Antibody substitutions against a small, acid-soluble spore protein

The target was an alpha/beta-type small, acid-soluble spore protein from Bacillota, possibly a single domain of it.

Target sequence: MPKNAKSPSGKGKQKKPKELTPLDRLKLEIAKELGLAEKIASAGWAELTAAESGRLGGVLNRRLKELQLAIGPKGTLIPTAKS

Starting antibody Fv, with each chain numbered sequentially: VH: EVQLQQSGAELVKPGASVKLSCTASGFDFADSSIHWVKQRPEQGLEWIGRINLGNGEIKYDPKFQGKATITADTSSNTAYLQLSSLTSEDTAVYYCARRDSFDYWGQGTTLTVSS VL: DIVLTQSQKFMSTSVGDRVSVTCKASQNVDFFVAWYQQKPGQSPKALIYSADLRYSGVPDRFTGSGSGTDFTLTISNVQSEDLAEYFCQQSGSTPLTFGGGTKLEIK

All structures and binding outcomes here were computed, and none was measured experimentally.

1. For the binder carrying heavy R99K and light S56T, predicted association with the target was strongly disfavored relative to the running best, the starting Fv. Heavy Lys99 kept the arginine's salt bridge to target Glu66 and its unfavorable proximity to target Arg63, but lost its packing against target Glu33. Light Thr56 hydrogen-bonded to the backbone of target Leu67 instead of to Gln68. Either change could have contributed, and neither was kept.

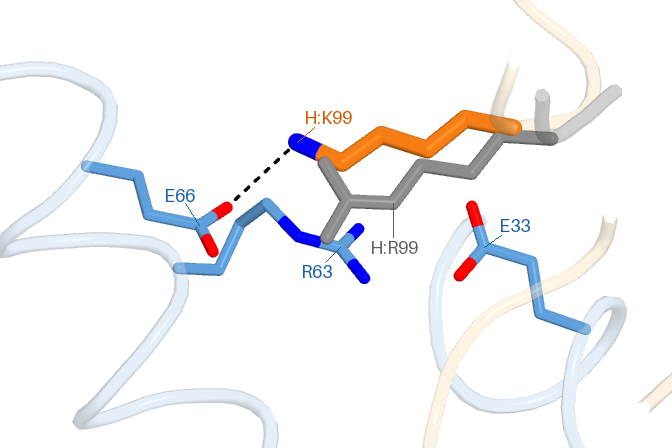
Heavy R99K beside target Glu33, Arg63 and Glu66, with the old side chain gray, the new one orange and target residues blue. Only one of the repeated predictions is pictured each time, with dashes for its possible hydrogen bonds; only those that persist from model to model count as bonds in the text.

2. The variant with light S50D and S56N had lower predicted affinity than the running best and was dropped. Light Ser50 in CDR-L2 had hydrogen-bonded to target Arg25. Aspartate lost that bond and lay against target Glu29, probably causing repulsion, while light Phe32 lost its packing there. Light Asn56 preserved the bond to target Gln68.

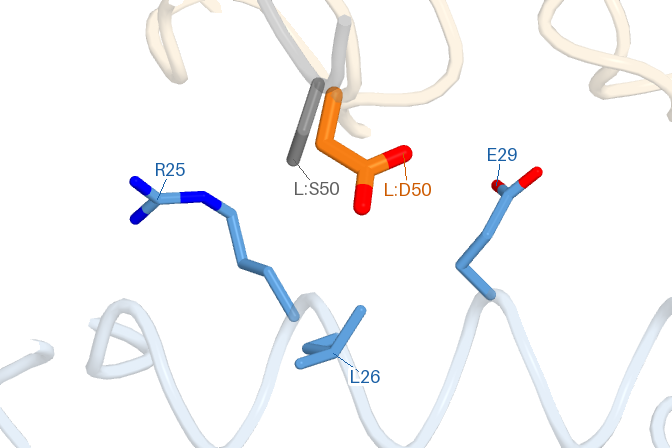
Light S50D with target Arg25, Leu26 and Glu29.

3. With heavy G54S and light F31L, the binder was predicted to bind less tightly, so both were discarded. Light Phe31 in CDR-L1 had covered target Leu20, Arg25 and Leu28, whereas leucine reached only Arg25. Light Leu53 gained contact with that arginine, but losing the hydrophobic leucine contacts likely mattered more. Heavy position 54 remained at the fringe of the interface.

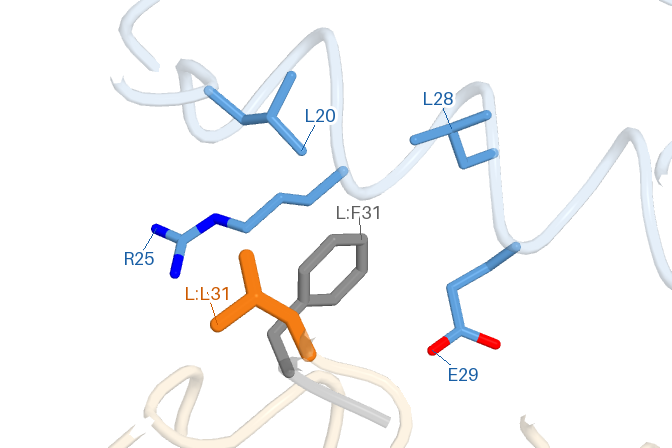
Light F31L with target Leu20, Arg25, Leu28 and Glu29.

4. For the binder carrying light F32I and S56Q, modelled association was disfavored, and the running best stood. The ring of light Phe32 had rested against target Glu29 and Lys32, which the shorter, branched isoleucine only grazed. That loss apparently outweighed both the added packing of light Gln56, still hydrogen-bonded to target Gln68, and a new backbone hydrogen bond between light Ser50 and target Glu29.

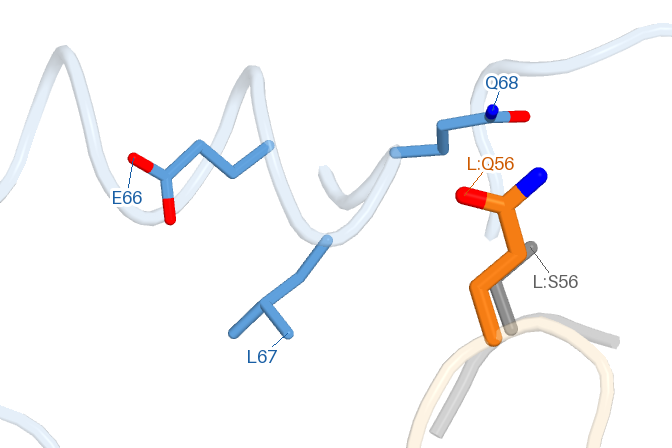
Light S56Q with target Glu66, Leu67 and Gln68.

5. The variant with heavy R99Y and light Y55H had far lower predicted affinity and was set aside. Heavy Arg99 in CDR-H3 had paired with target Glu66, and light Tyr55 had lain against target Leu67. The new complex could not be modelled reliably, so no contacts were available to explain the result.

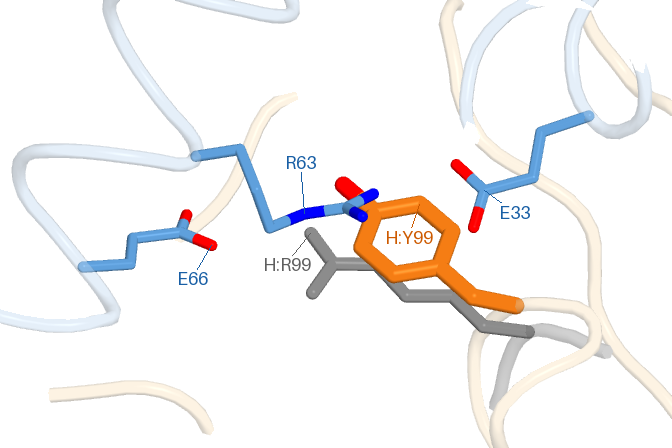
Heavy R99Y with target Glu33, Arg63 and Glu66.

6. With heavy D31E and light L53F, the binder was predicted to bind about as tightly as the running best, which stayed in place. Heavy Glu31 in CDR-H1 lost the aspartate's salt bridge to target Arg55. Light Phe53 packed against target Pro22, Arg25 and Leu77, where leucine had only brushed Arg25. The gain and loss may have cancelled.

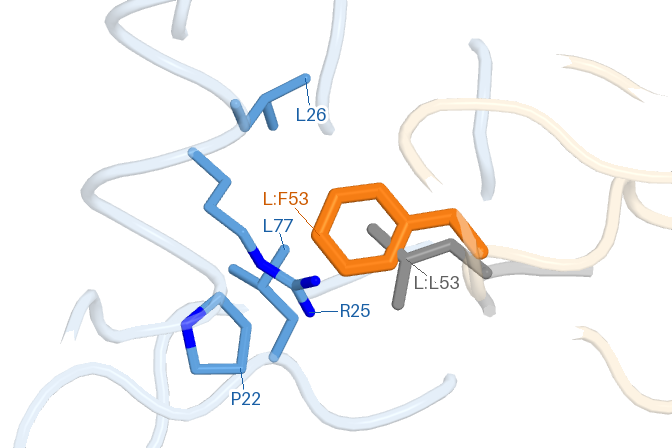
Light L53F with target Pro22, Arg25, Leu26 and Leu77.

7. For the binder carrying heavy N52H and D103N, predicted association was disfavored, and neither substitution was retained. Heavy Asn52 in CDR-H2 had hydrogen-bonded to the backbone of target Glu33, while histidine merely leaned on that residue. Heavy Asn103 removed a negative charge near target Glu66, but any relief seemed insufficient to compensate.

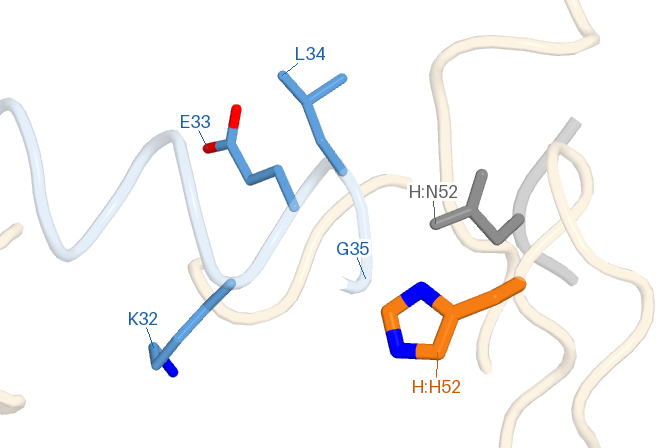
Heavy N52H with target Lys32, Glu33, Leu34 and Gly35.

8. The variant with heavy D28I and light F32Y had higher predicted affinity and became the running best. Heavy Asp28 in CDR-H1 had made no persistent contact, whereas isoleucine packed against target Arg62, whose long side chain offers some nonpolar surface. Light Tyr32 preserved the aromatic contact with target Glu29 and Lys32. The added packing was a plausible cause, although the substitutions were not tested separately.

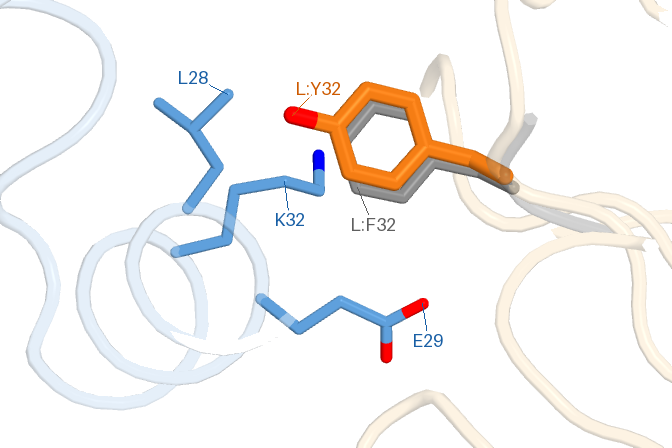
Light F32Y with target Leu28, Glu29 and Lys32.

9. With heavy N52I and R99G, the binder was predicted to bind more tightly, and both were carried into the new running best. Heavy Ile52 exchanged the backbone hydrogen bond to target Glu33 for hydrophobic contact with target Leu34. Heavy Gly99 gave up the salt bridge to target Glu66 but also removed a positive charge beside target Arg63.

Contacts shifted nearby. Heavy Val2 now packed on target Glu66, and heavy Asp31 gained a backbone hydrogen bond with target Arg63, while replacing heavy Asp103 as the acid near Glu66. Removing the bulky side chain may have let the heavy chain settle differently, which lysine and tyrosine would not have allowed, though Ile52 could also account for the gain.

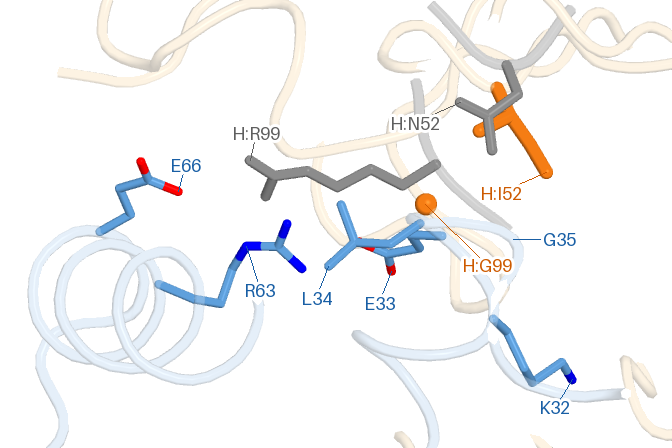
Heavy N52I and R99G with target Lys32, Glu33, Leu34, Gly35, Arg63 and Glu66.

10. For the binder carrying heavy D100S and light D30L, modelled association was on par with the running best, so neither was adopted. Heavy Asp100 in CDR-H3 had formed a salt bridge with target Lys32. Serine instead made a backbone hydrogen bond with target Glu33, which heavy Ser33 also engaged, perhaps offsetting the loss. Light Leu30 reached target Pro17, where aspartate had found no steady partner, and heavy Asp103 lost contact with target Leu67.

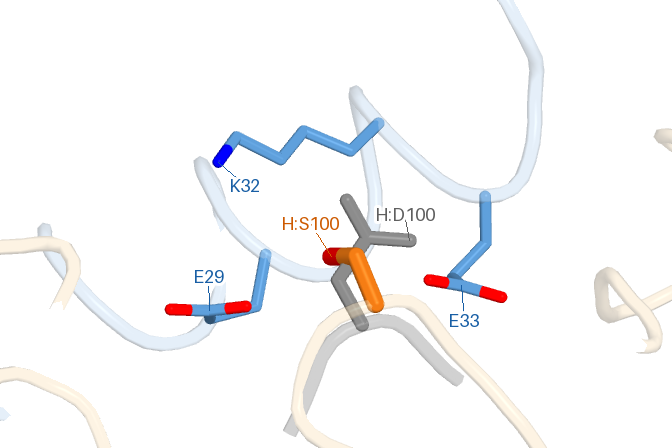
Heavy D100S with target Glu29, Lys32 and Glu33.

11. The variant with heavy S101K and light D52G had much lower predicted affinity and was dropped. Heavy Ser101 had hydrogen-bonded to target Glu29. Lysine lost that bond and paired with target Glu33, but brought positive charge back near target Arg63. Light Gly52 removed a salt bridge to target Arg25. The recently gained contacts of heavy Val2 and Asp31 also vanished, so the penalty may have had several sources.

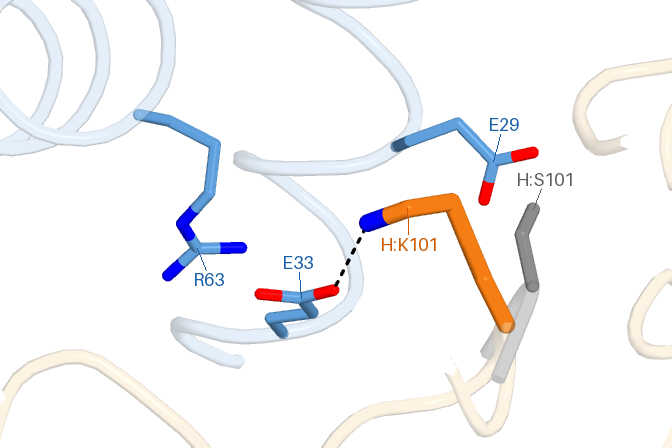
Heavy S101K with target Glu29, Glu33 and Arg63.

12. With heavy E57D and D100S, the binder was expected to bind about as tightly, leaving the running best unchanged. Neither acid at heavy position 57 held a steady target contact. Heavy Ser100 again traded the salt bridge with target Lys32 for hydrogen bonding to target Glu33, joined by heavy Ser33, suggesting that the bridge was replaceable. The recent contacts of heavy Val2 and Asp31 disappeared here too, without an evident net cost.

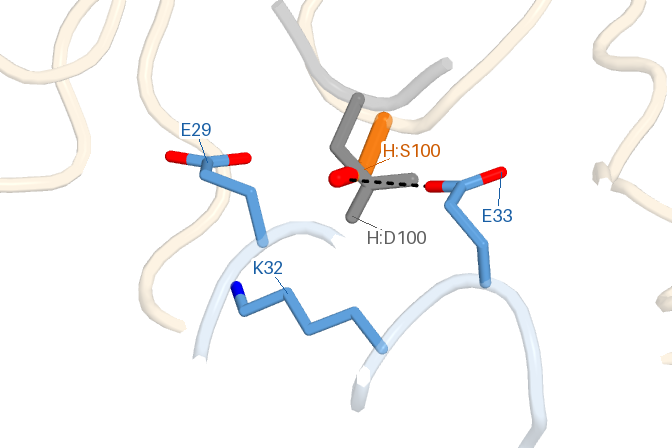
Heavy D100S with target Glu29, Lys32 and Glu33.

13. For the binder carrying light D30L and G92D, predicted association matched the running best, and neither was kept. Light Leu30 packed on target Lys15 this time. Light Asp92 in CDR-L3, replacing a glycine that had skimmed target Lys32, formed a salt bridge with target Lys11, while heavy Asp100 lost its bridge to Lys32. The target's lysine-rich N-terminal stretch may be too flexible to reward such contacts.

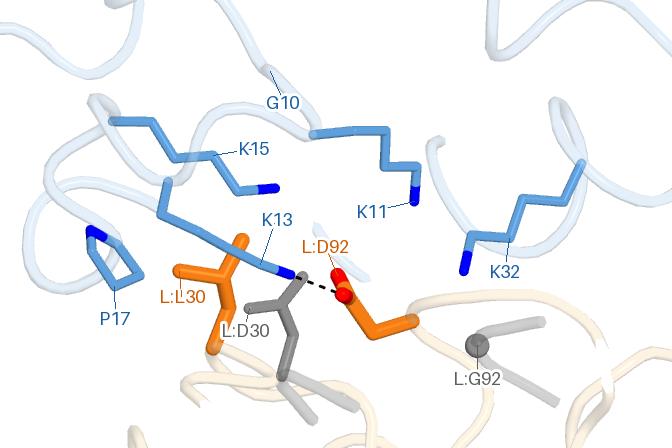
Light G92D and D30L with target Gly10, Lys11, Lys13, Lys15, Pro17 and Lys32.

14. The variant with heavy D31E and light Y32W had lower predicted affinity and was discarded. Heavy Glu31 retained the aspartate's contacts with target Val59, Arg62 and Arg63 and avoided target Glu66. Light Trp32 extended the ring's packing to target Leu28. However, hydrogen bonds from heavy Ser32 to target Glu33 and from light Ser50 to target Arg25 were lost, suggesting that the larger side chains disturbed their neighbors.

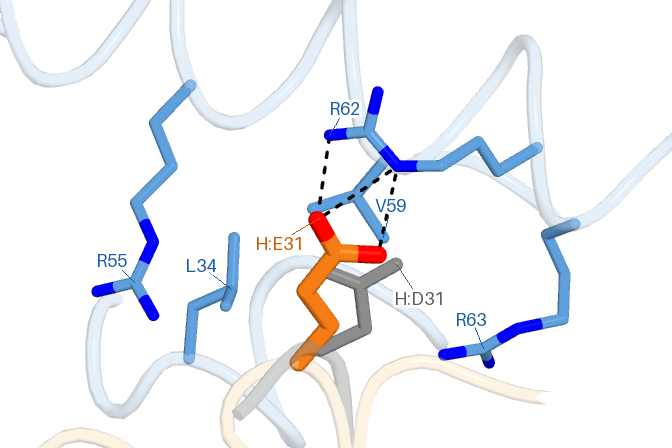
Heavy D31E with target Leu34, Arg55, Val59, Arg62 and Arg63.

15. With heavy S101H and light S91W, the binder was predicted to bind far less tightly, and the running best remained. Heavy His101 lost the serine's hydrogen bond to target Glu29. Light Trp91 in CDR-L3 replaced hydrogen bonding to target Lys32 with packing against Glu29 and Lys32. Light Tyr49 and Ser50 picked up contacts with Glu29, but heavy Val2 and Asp31 again lost their recent gains. Bulky rings seemed poor substitutes for these small polar residues.

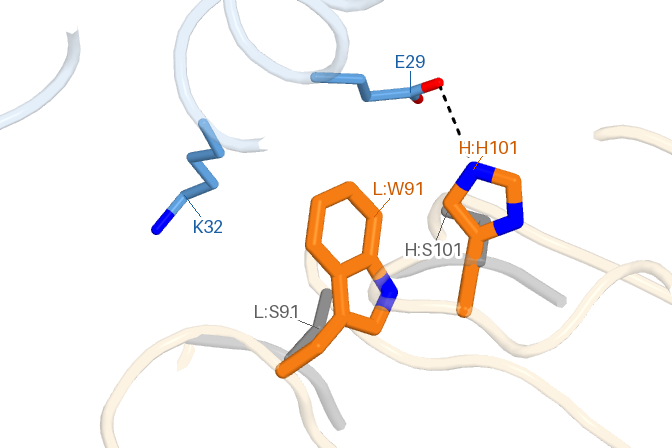
Light S91W and heavy S101H with target Glu29 and Lys32.

The best overall was design 9, carrying heavy D28I, N52I and R99G and light F32Y. Its interface was confidently modelled, and its predicted binding was far better than that of the starting Fv.

Final sequence: VH: EVQLQQSGAELVKPGASVKLSCTASGFIFADSSIHWVKQRPEQGLEWIGRIILGNGEIKYDPKFQGKATITADTSSNTAYLQLSSLTSEDTAVYYCARGDSFDYWGQGTTLTVSS VL: DIVLTQSQKFMSTSVGDRVSVTCKASQNVDFYVAWYQQKPGQSPKALIYSADLRYSGVPDRFTGSGSGTDFTLTISNVQSEDLAEYFCQQSGSTPLTFGGGTKLEIK

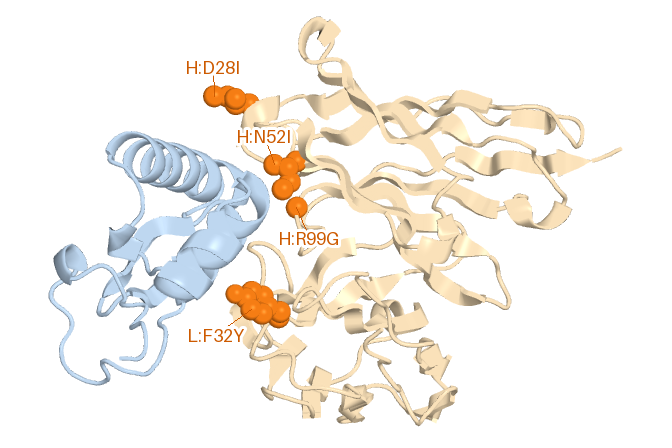
The whole final complex, with the target pale blue, the binder pale orange and side chains differing from the start as orange spheres.

Since every design paired substitutions, preferences at single positions remain inferences. Along the target helix from Arg25 to Leu34, the predictions favored phenylalanine at light 31 over target Leu20 and Arg25, with light Ser50 and Asp52 supplying polar partners for that arginine. Target Glu29 and Lys32 suited a tyrosine-sized ring at light 32 and hydrogen-bonding serines at heavy 101 and light 91, while heavy 100 tolerated aspartate or serine. Target Leu34 suited a hydrophobic isoleucine at heavy 52.

On the helix from Arg55 to Leu67, the favored arrangement placed heavy Ile28 and Asp31 against target Arg62, heavy Arg98 against target Glu66 and light Tyr55 against target Leu67, with glycine leaving room at heavy 99. The predictions argued against added negative charge beside target Glu29, further positive charge near target Arg63, shrinking the CDR-L1 aromatics and crowding the serine sites. Reaching for the target's N-terminal stretch brought no net predicted gain.